# Reshaping a minibinder against alkylmercury lyase

The starting design is a 64-residue helical minibinder that lays its second and third helices against alkylmercury lyase. Every structure and outcome here is computed rather than measured, so real binding may differ.

Target sequence: MTSTHANHAVTELTRPGGPLDLGHDQARLVTRMLRLLAGEGQPVTHDHALDTITELGIDRARADALLDTWTERDDDGLIVGLGVTYNPTPHEMTIDGVRMWAWYAMDTLIFTHILDKPIAIASTTPGSGDVVTLHASPTGITHLQPVGAVATQRVPGSDQVDLSSTTAIWGTFCHHNLFFPNQAQAEQWAADRDDIAILSMPDAFTAARDMAAALLRYEPEGTR

Starting binder: MSEQEERLKEAAKKAKDFGQLIRVLHEFHVLIEEYKKENPDVSFEEVREIFDLFDRIMAEFLNR

Modelled complex:
Amino acid sequence: MTSTHANHAVTELTRPGGPLDLGHDQARLVTRMLRLLAGEGQPVTHDHALDTITELGIDRARADALLDTWTERDDDGLIVGLGVTYNPTPHEMTIDGVRMWAWYAMDTLIFTHILDKPIAIASTTPGSGDVVTLHASPTGITHLQPVGAVATQRVPGSDQVDLSSTTAIWGTFCHHNLFFPNQAQAEQWAADRDDIAILSMPDAFTAARDMAAALLRYEPEGTR
Amino acid sequence: MSEQEERLKEAAKKAKDFGQLIRVLHEFHVLIEEYKKENPDVSFEEVREIFDLFDRIMAEFLNR
């Protein structure tokens, strides 16, 4: 699948009311939690997160339940992550001099838009252990190493997975969103799968921007 | 890999909404890193097969 087809598919999936549109409360909760976790530079308490989320106008009992089910916790009950995490993954980020991690490679490109901050990225390729490094900001990417690095993105076919379900889309979409040091490794990873696209890093950045826009859709002006 | 497979199946059974799914995807990430630590000679193809296994497990539980 070509980068142009993959970018078009992401645009269609992220449209208002589309499969990747989480809806008003959930999108605002995710965005606020990303900003809280990254801004604190460390895990946060449930009560701190709950107070922060209820400022959005989300019912406290509902916010409590969503946080309880959606977040990664440590043994002390601290919220360690939601997309951004303080448990190490292959996808390391440095933001304002603080080290944290993302659950998936593509998340690192999404988060620069959500946080409105530059991110230094070091993403370890599955299997080979090669590391792709770059800097991302809301305006683009720089310092890509190796220069031939590419991304993969799964774009589910219309006849294999129920694309009308947000859960099914996210469940099949995210874990093949990876960085590879070159086209050849990405092709080996994609093999003969027609639902895995290989994108240039500029095109992956475009896809990530569209996904970030879907999450930011419900933000009031001037709160980003 | 059978221990990791069972953990993935149990997590997938619990993935009933978006938030639970996101946690399952993170647990998959943790399991891959644990597997690589226990099997430092794991091949590129073996890692890809684990991702394919996860795809099948998730498809089974998400499409029901």
């Amino acid at each position: 699948m070509t980068s142009t087809h993959a970018n078009h598919a992401v645009t269609e999936l992220t449209r208002p009311g589309g499969p990747l549109d989480l809806g008003h409360d959930q999108a605002r909760l995710v965005t606020r939690m990303l900003r809280l976790l990254a801004g604190e530079g460390q895990p946060v308490t449930h009560d701190h997160a709950l107070d922060t989320i209820t400022e959005l106008g989300i019912d406290r009992a509902r916010a409590d339940a969503l946080l309880d089910t959606w977040t990664e916790r440590d043994d002390d009950g601290l919220i360690v992550g939601l997309g951004v995490t303080y448990n190490p993954t292959p996808h390391e980020m440095t933001i304002d001099g603080v080290r944290m991690w993302a659950w998936y490679a593509m998340d690192t490109l999404i988060f620069t838009h959500i946080l409105d901050k530059p991110i230094a990225i070091a993403s370890t390729t599955p299997g080979s252990g090669d590391v792709v490094t770059l800097h991302a900001s809301p305006t683009g990417i720089t310092h890509l190493q190796p220069v031939g690095a590419v991304a993969t993105q799964r774009v589910p076919g219309s006849d294999q997975v129920d694309l009308s379900s947000t859960t099914a889309i996210w469940g099949t979409f995210c874990h093949h969103n990876l960085f590879f040091p070159n086209q050849a490794q990405a092709e080996q990873w994609a093999a003969d799968r027609d639902d895995i696209a290989i994108l240039s890093m500029p095109d992956a950045f475009t896809a990530a921007r569209d996904m970030a826009a879907a999450l930011l859709r419900y933000e009031p002006e001037g709160t980003r | 890999m059978s221990e990791q497979e069972e953990r993935l199946k149990e997590a997938a059974k619990k993935a009933k909404d978006f938030g639970q799914l996101i946690r399952v995807l993170h647990e998959f990430h943790v399991l891959i890193e644990e597997y690589k630590k226990e099997n430092p000679d794991v091949s590129f193809e073996e890692v890809r097969e684990i991702f394919d296994l996860f795809d099948r497990i998730m498809a089974e539980f998400l499409n029901r």

The binder's second helix runs past target Trp70, Glu72, Trp103 and Tyr104. Its third covers target Pro126, His175 and Trp189, and offers acidic side chains to target Arg154 and Arg193. Each design builds on the current lead, the best so far.

## G19L and F28Y

Checked in silico, G19L with F28Y looks like a downgrade. In the binder's second helix, Gly19 grazes target Thr69 and Trp70, while Phe28 rests on target His175. Leucine may crowd that close approach, but the variant has no reliable placement to confirm this.

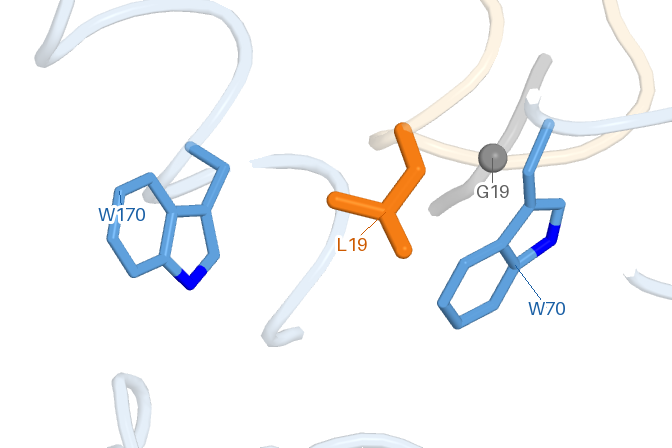
G19L overlaid on the earlier pose, with the old residue gray, the new orange, and target Trp70 and Trp170 blue. Only one of the repeated predictions is pictured each time, with dashes for its possible hydrogen bonds; the description keeps to bonds found in a majority of the models.

## L21S and H26R

Provided L21S and H26R are present, the binder's hold is predicted to stay about the same. Binder Ser21 gives up leucine's contacts with target Thr167 and Gly171. Arg26 trades histidine's hydrogen bonds to target Glu72 and Trp103 for a salt bridge with Glu72. The pose shifts, and gains may offset losses. Neither replacement is kept.

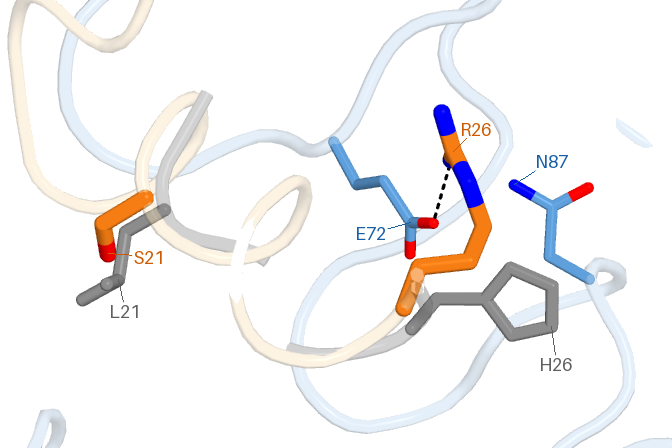
H26R and L21S with target Glu72 and Asn87, the old binder overlaid on the new pose.

## D17E and R48M

Engineered into the current lead, D17E and R48M greatly loosen predicted binding. Binder Asp17, in a loop, only skims the target, whereas Arg48 lies against target Trp189 and hydrogen-bonds to its backbone. Methionine cannot donate that bond, a possible cause, though the new pose is uncertain.

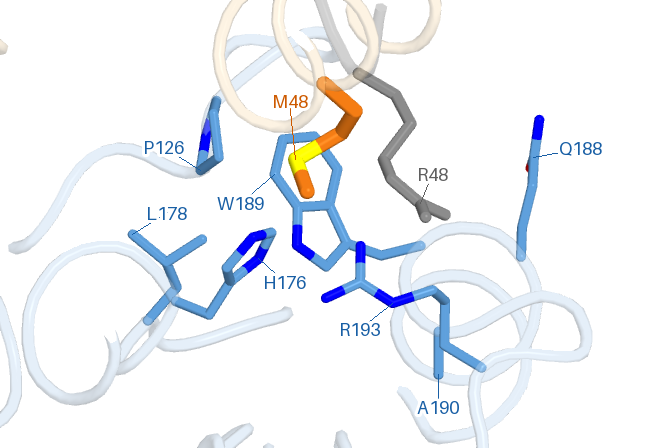
R48M overlaid on the earlier pose, near target Trp189 and Arg193.

## F28K and D55R

In silico, F28K with D55R looks like a large downgrade. Binder Phe28 touches target His175, and Asp55 forms salt bridges with target Arg154 and Arg193. No dependable pose emerges, but reversing the charge beside those arginines probably brings repulsion.

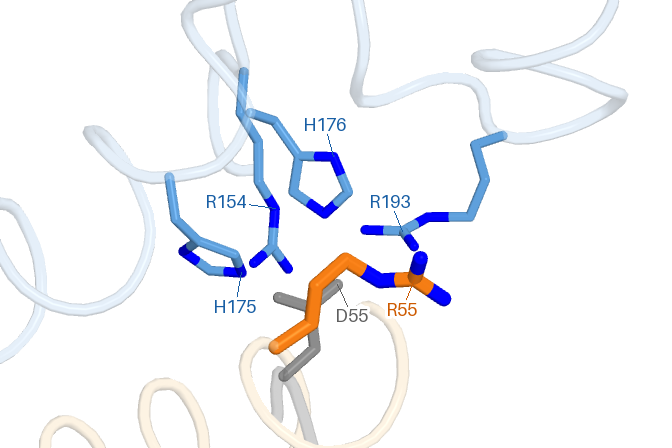
D55R overlaid on the earlier pose, among target Arg154, His175, His176 and Arg193.

## E33R and F51Q

With E33R and F51Q present, the binder's hold is expected to loosen. Binder Glu33 touches target Pro90, while Phe51 nestles among target Pro126, His175, His176 and Trp189. Polar glutamine may suit this ring-lined patch poorly, although the variant cannot be placed confidently.

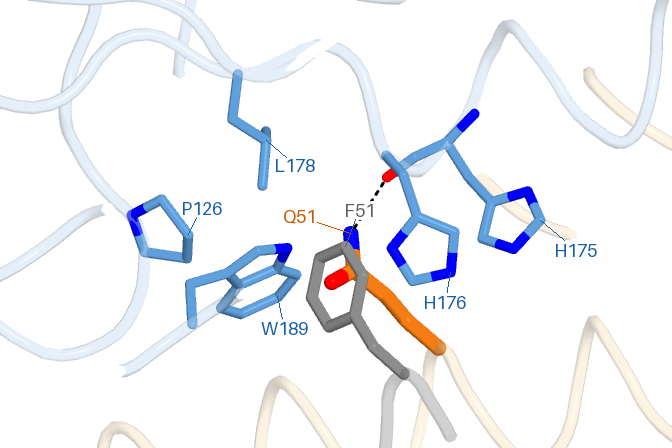
F51Q beside target Pro126, His175, His176 and Trp189.

## V47P and F51L

Built into the current lead, V47P and F51L sharply weaken modelled binding. Both original binder residues lean on target Pro126 and Trp189. Proline could distort the third helix, and leucine offers less surface than phenylalanine, but the pose is unresolved.

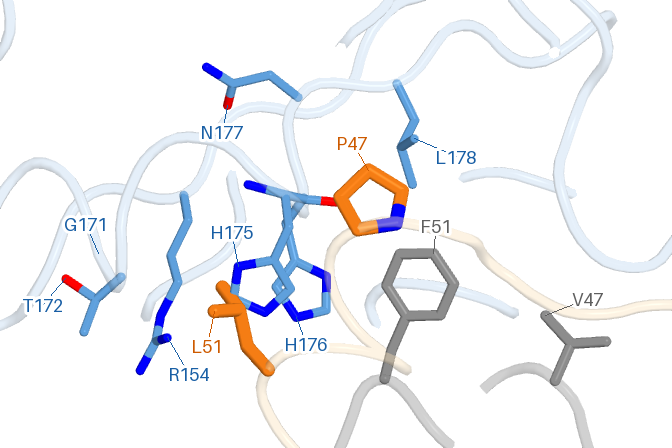
F51L and V47P overlaid on the earlier pose, with target His175, His176 and Leu178.

## L25Y and F44M

Checked computationally, L25Y with F44M looks like a large upgrade. Binder Tyr25 keeps leucine's contact with target Tyr104 and also reaches His175. Met44 retains target Gln188 and Trp189, exchanging Gly127 and Phe180 for Gln185. Tyrosine's reach and methionine's flexibility may both suit the pose, which shifts. This design becomes the current lead.

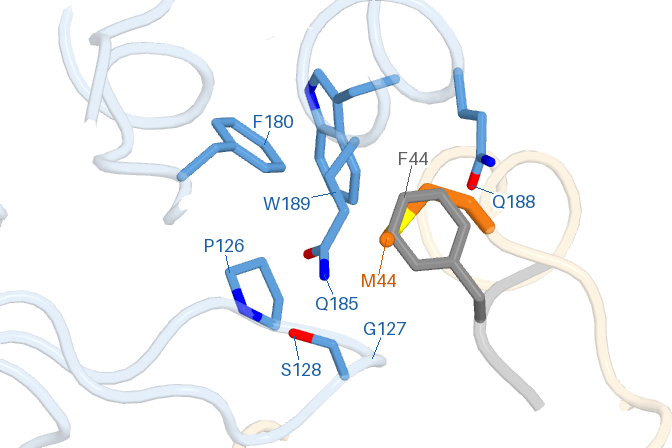
F44M near target Phe180, Gln185, Gln188 and Trp189.

## D17N and H29F

Provided D17N and H29F are present, the predicted hold tightens. Where aspartate made only glancing contact, binder Asn17 hydrogen-bonds to the backbone of target Asp68 and rests on Thr69. Its amide, unlike a carboxylate, can donate such a bond. Binder Phe29 extends histidine's contact with target Pro90 to Thr125 and Pro126. Both carry forward.

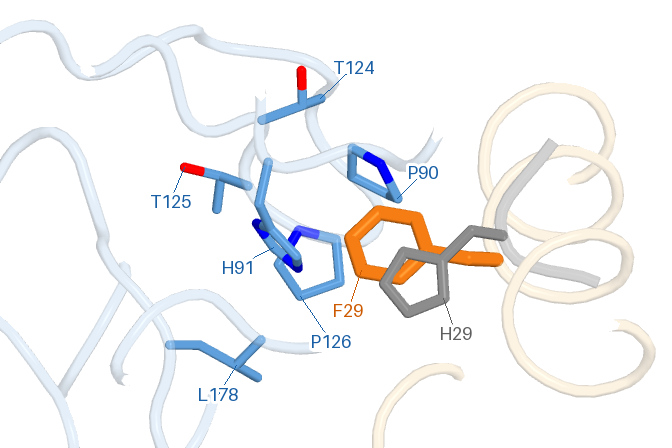
H29F beside target Pro90, Thr125 and Pro126.

## R23K and M58F

Engineered into the current lead, R23K and M58F tighten computed binding. Binder Arg23 by now forms a salt bridge with target Glu72. Lysine still touches Glu72 but bonds to the backbone of target Arg73. Binder Phe58 meets target His175 instead of methionine's Gly171 and Thr172, perhaps benefiting from packing ring against ring. Both are kept.

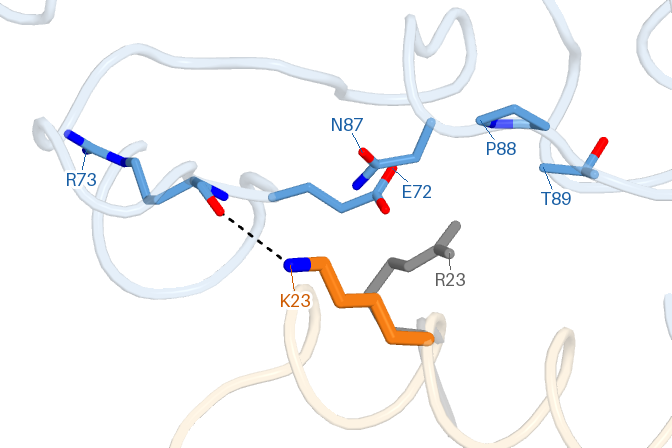
R23K near target Glu72, Arg73 and Asn87.

## I22M and F51Y

In silico, I22M with F51Y looks like a downgrade. Binder Met22 keeps target Trp103 but loses isoleucine's contacts with Glu72 and Tyr104. Tyr51 exchanges target His175 for Leu178. Branched isoleucine may fit better, or the added hydroxyl may displace the ring. The lead stands.

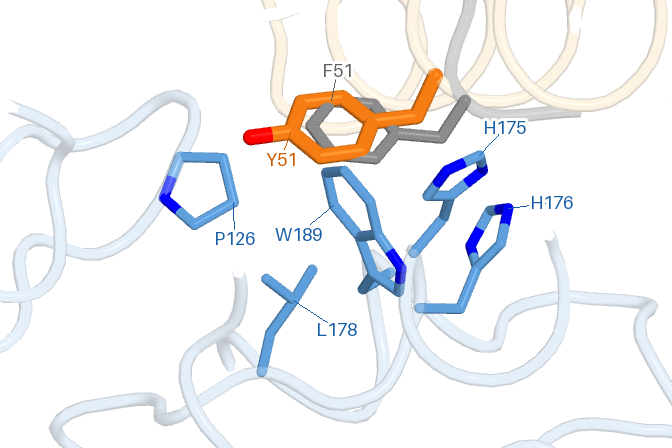
F51Y among target Pro126, His175, Leu178 and Trp189.

## F28A and I50M

With F28A and I50M present, the binder's hold is predicted to tighten. Neither position consistently touches the target in the lead or the variant, so direct contacts do not explain this. Elsewhere, binder Tyr25 and Lys36 gain hydrogen bonds to the backbones of target His175 and Gly127, while Lys23 loses its own, suggesting the helices resettle. Both replacements join the lead.

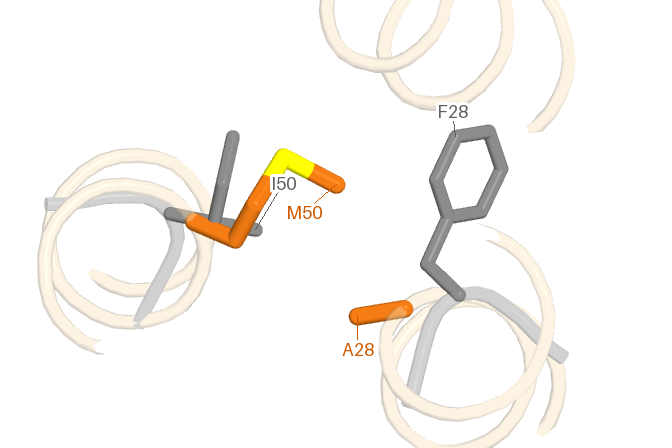
F28A and I50M, with no target residue close enough to draw.

## M44L and F58Y

Added to the current lead, M44L and F58Y roughly preserve predicted binding. Binder Leu44 loses methionine's contacts with target Phe180 and Trp189. Tyr58 keeps phenylalanine's packing and adds a hydrogen bond to the backbone of target Thr167. The effects may cancel, and neither replacement is retained.

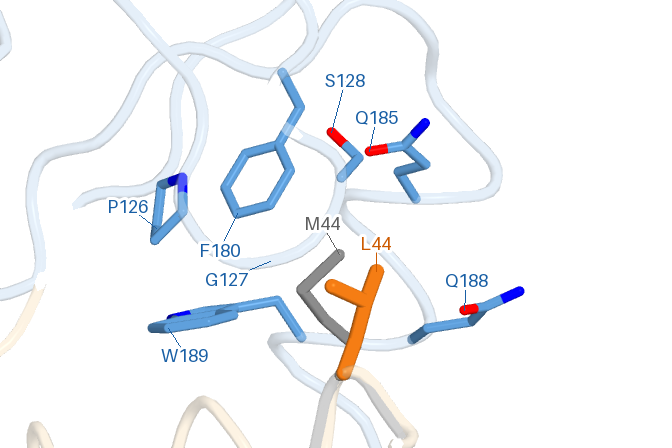
M44L near target Phe180, Gln185, Gln188 and Trp189.

## K23Q and H26W

Checked in silico, K23Q with H26W looks like a downgrade. Binder position 23 only brushes the target either way. Trp26 keeps histidine's contacts with target Thr89, Pro90 and Trp103 and adds Glu72, so the contacts leave the decline unexplained.

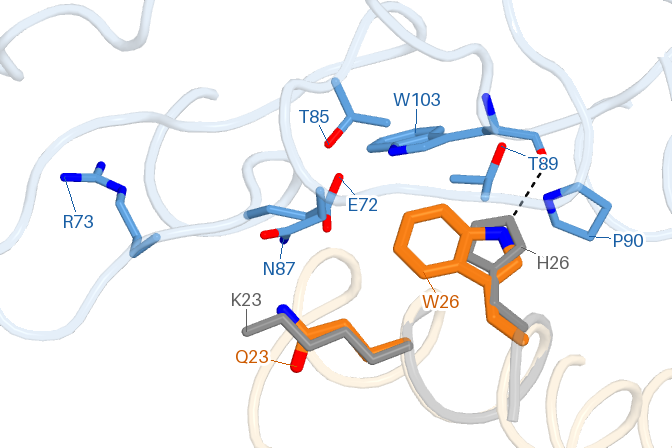
H26W and K23Q near target Glu72, Thr89, Pro90 and Trp103.

## E45K and D55Q

Provided E45K and D55Q are present, the modelled hold loosens greatly. Binder Lys45 gains a salt bridge with target Asp192, where glutamate merely grazed Gln188. Neutral Gln55 still bonds to target His176 but loses aspartate's salt bridge with Arg154 and hydrogen bond to His175. Those losses probably outweigh the gain.

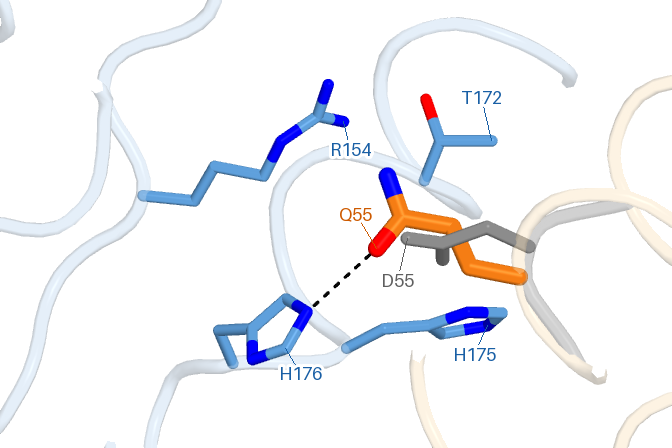
D55Q beside target Arg154, His175 and His176.

## H26I and F54S

Engineered into the current lead, H26I and F54S loosen predicted binding. Binder Ile26 touches only target Thr89, losing histidine's contacts with Pro90 and Trp103, backbone hydrogen bond included. Ser54 replaces phenylalanine's packing against target His175 with a hydrogen bond, which seems insufficient compensation.

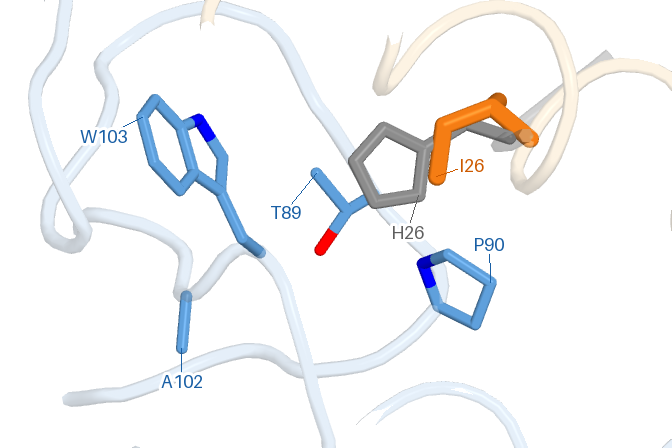
H26I near target Thr89, Pro90 and Trp103.

## I32R and L62P

In silico, I32R with L62P looks like a large downgrade. Binder Ile32 skims target Gly127, and arginine finds no lasting partner. Pro62 keeps leucine's contact with target Ala168 and adds Ser165, but may unsettle the end of the third helix, where binder Phe58 loses its contact with Ala168.

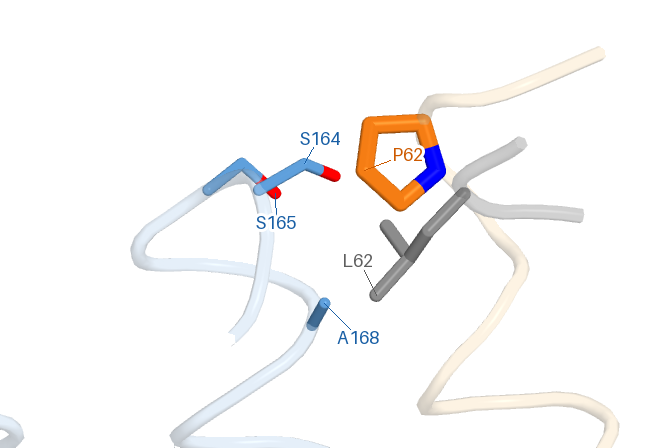
L62P beside target Ser164, Ser165 and Ala168.

## The resulting binder

The best design carries D17N, R23K, L25Y, F28A, H29F, F44M, I50M and M58F. Its interface is confidently modelled, and its predicted binding is far better than the starting design's.

Final sequence: MSEQEERLKEAAKKAKNFGQLIKVYHEAFVLIEEYKKENPDVSMEEVREMFDLFDRIFAEFLNR

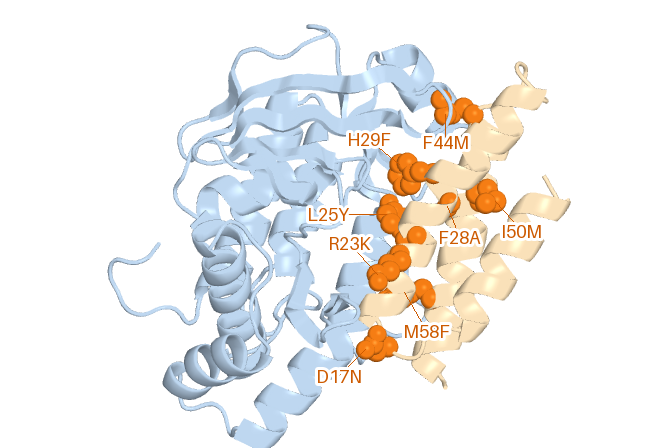
The final complex, with the target pale blue, the binder pale orange and the replaced side chains as orange spheres.

## What this target wants

Replacements came in pairs, so individual preferences are inferences. Along the binder's second helix, the predictions favor branched Ile22 against target Trp103 and Tyr104, Tyr25 spanning target Tyr104 and His175, His26 bonding to the backbone of target Trp103, and Phe29 against target Pro90 and Pro126. In the preceding loop, they favor a hydrogen-bond donor, Asn17.

Along the third helix, they favor hydrophobic Met44, Val47 and Phe51 around target Trp189, with Arg48 bonding to its backbone, and aromatic rings at binder positions 54 and 58 against target His175. Acidic Asp52 and Asp55 complement target Arg193 and Arg154. Binder position 28 can be small.

The predictions argue against removing the negative charge at binder position 55, replacing Phe51 with glutamine, leucine or tyrosine, replacing His26 with tryptophan or isoleucine, and putting proline in the third helix.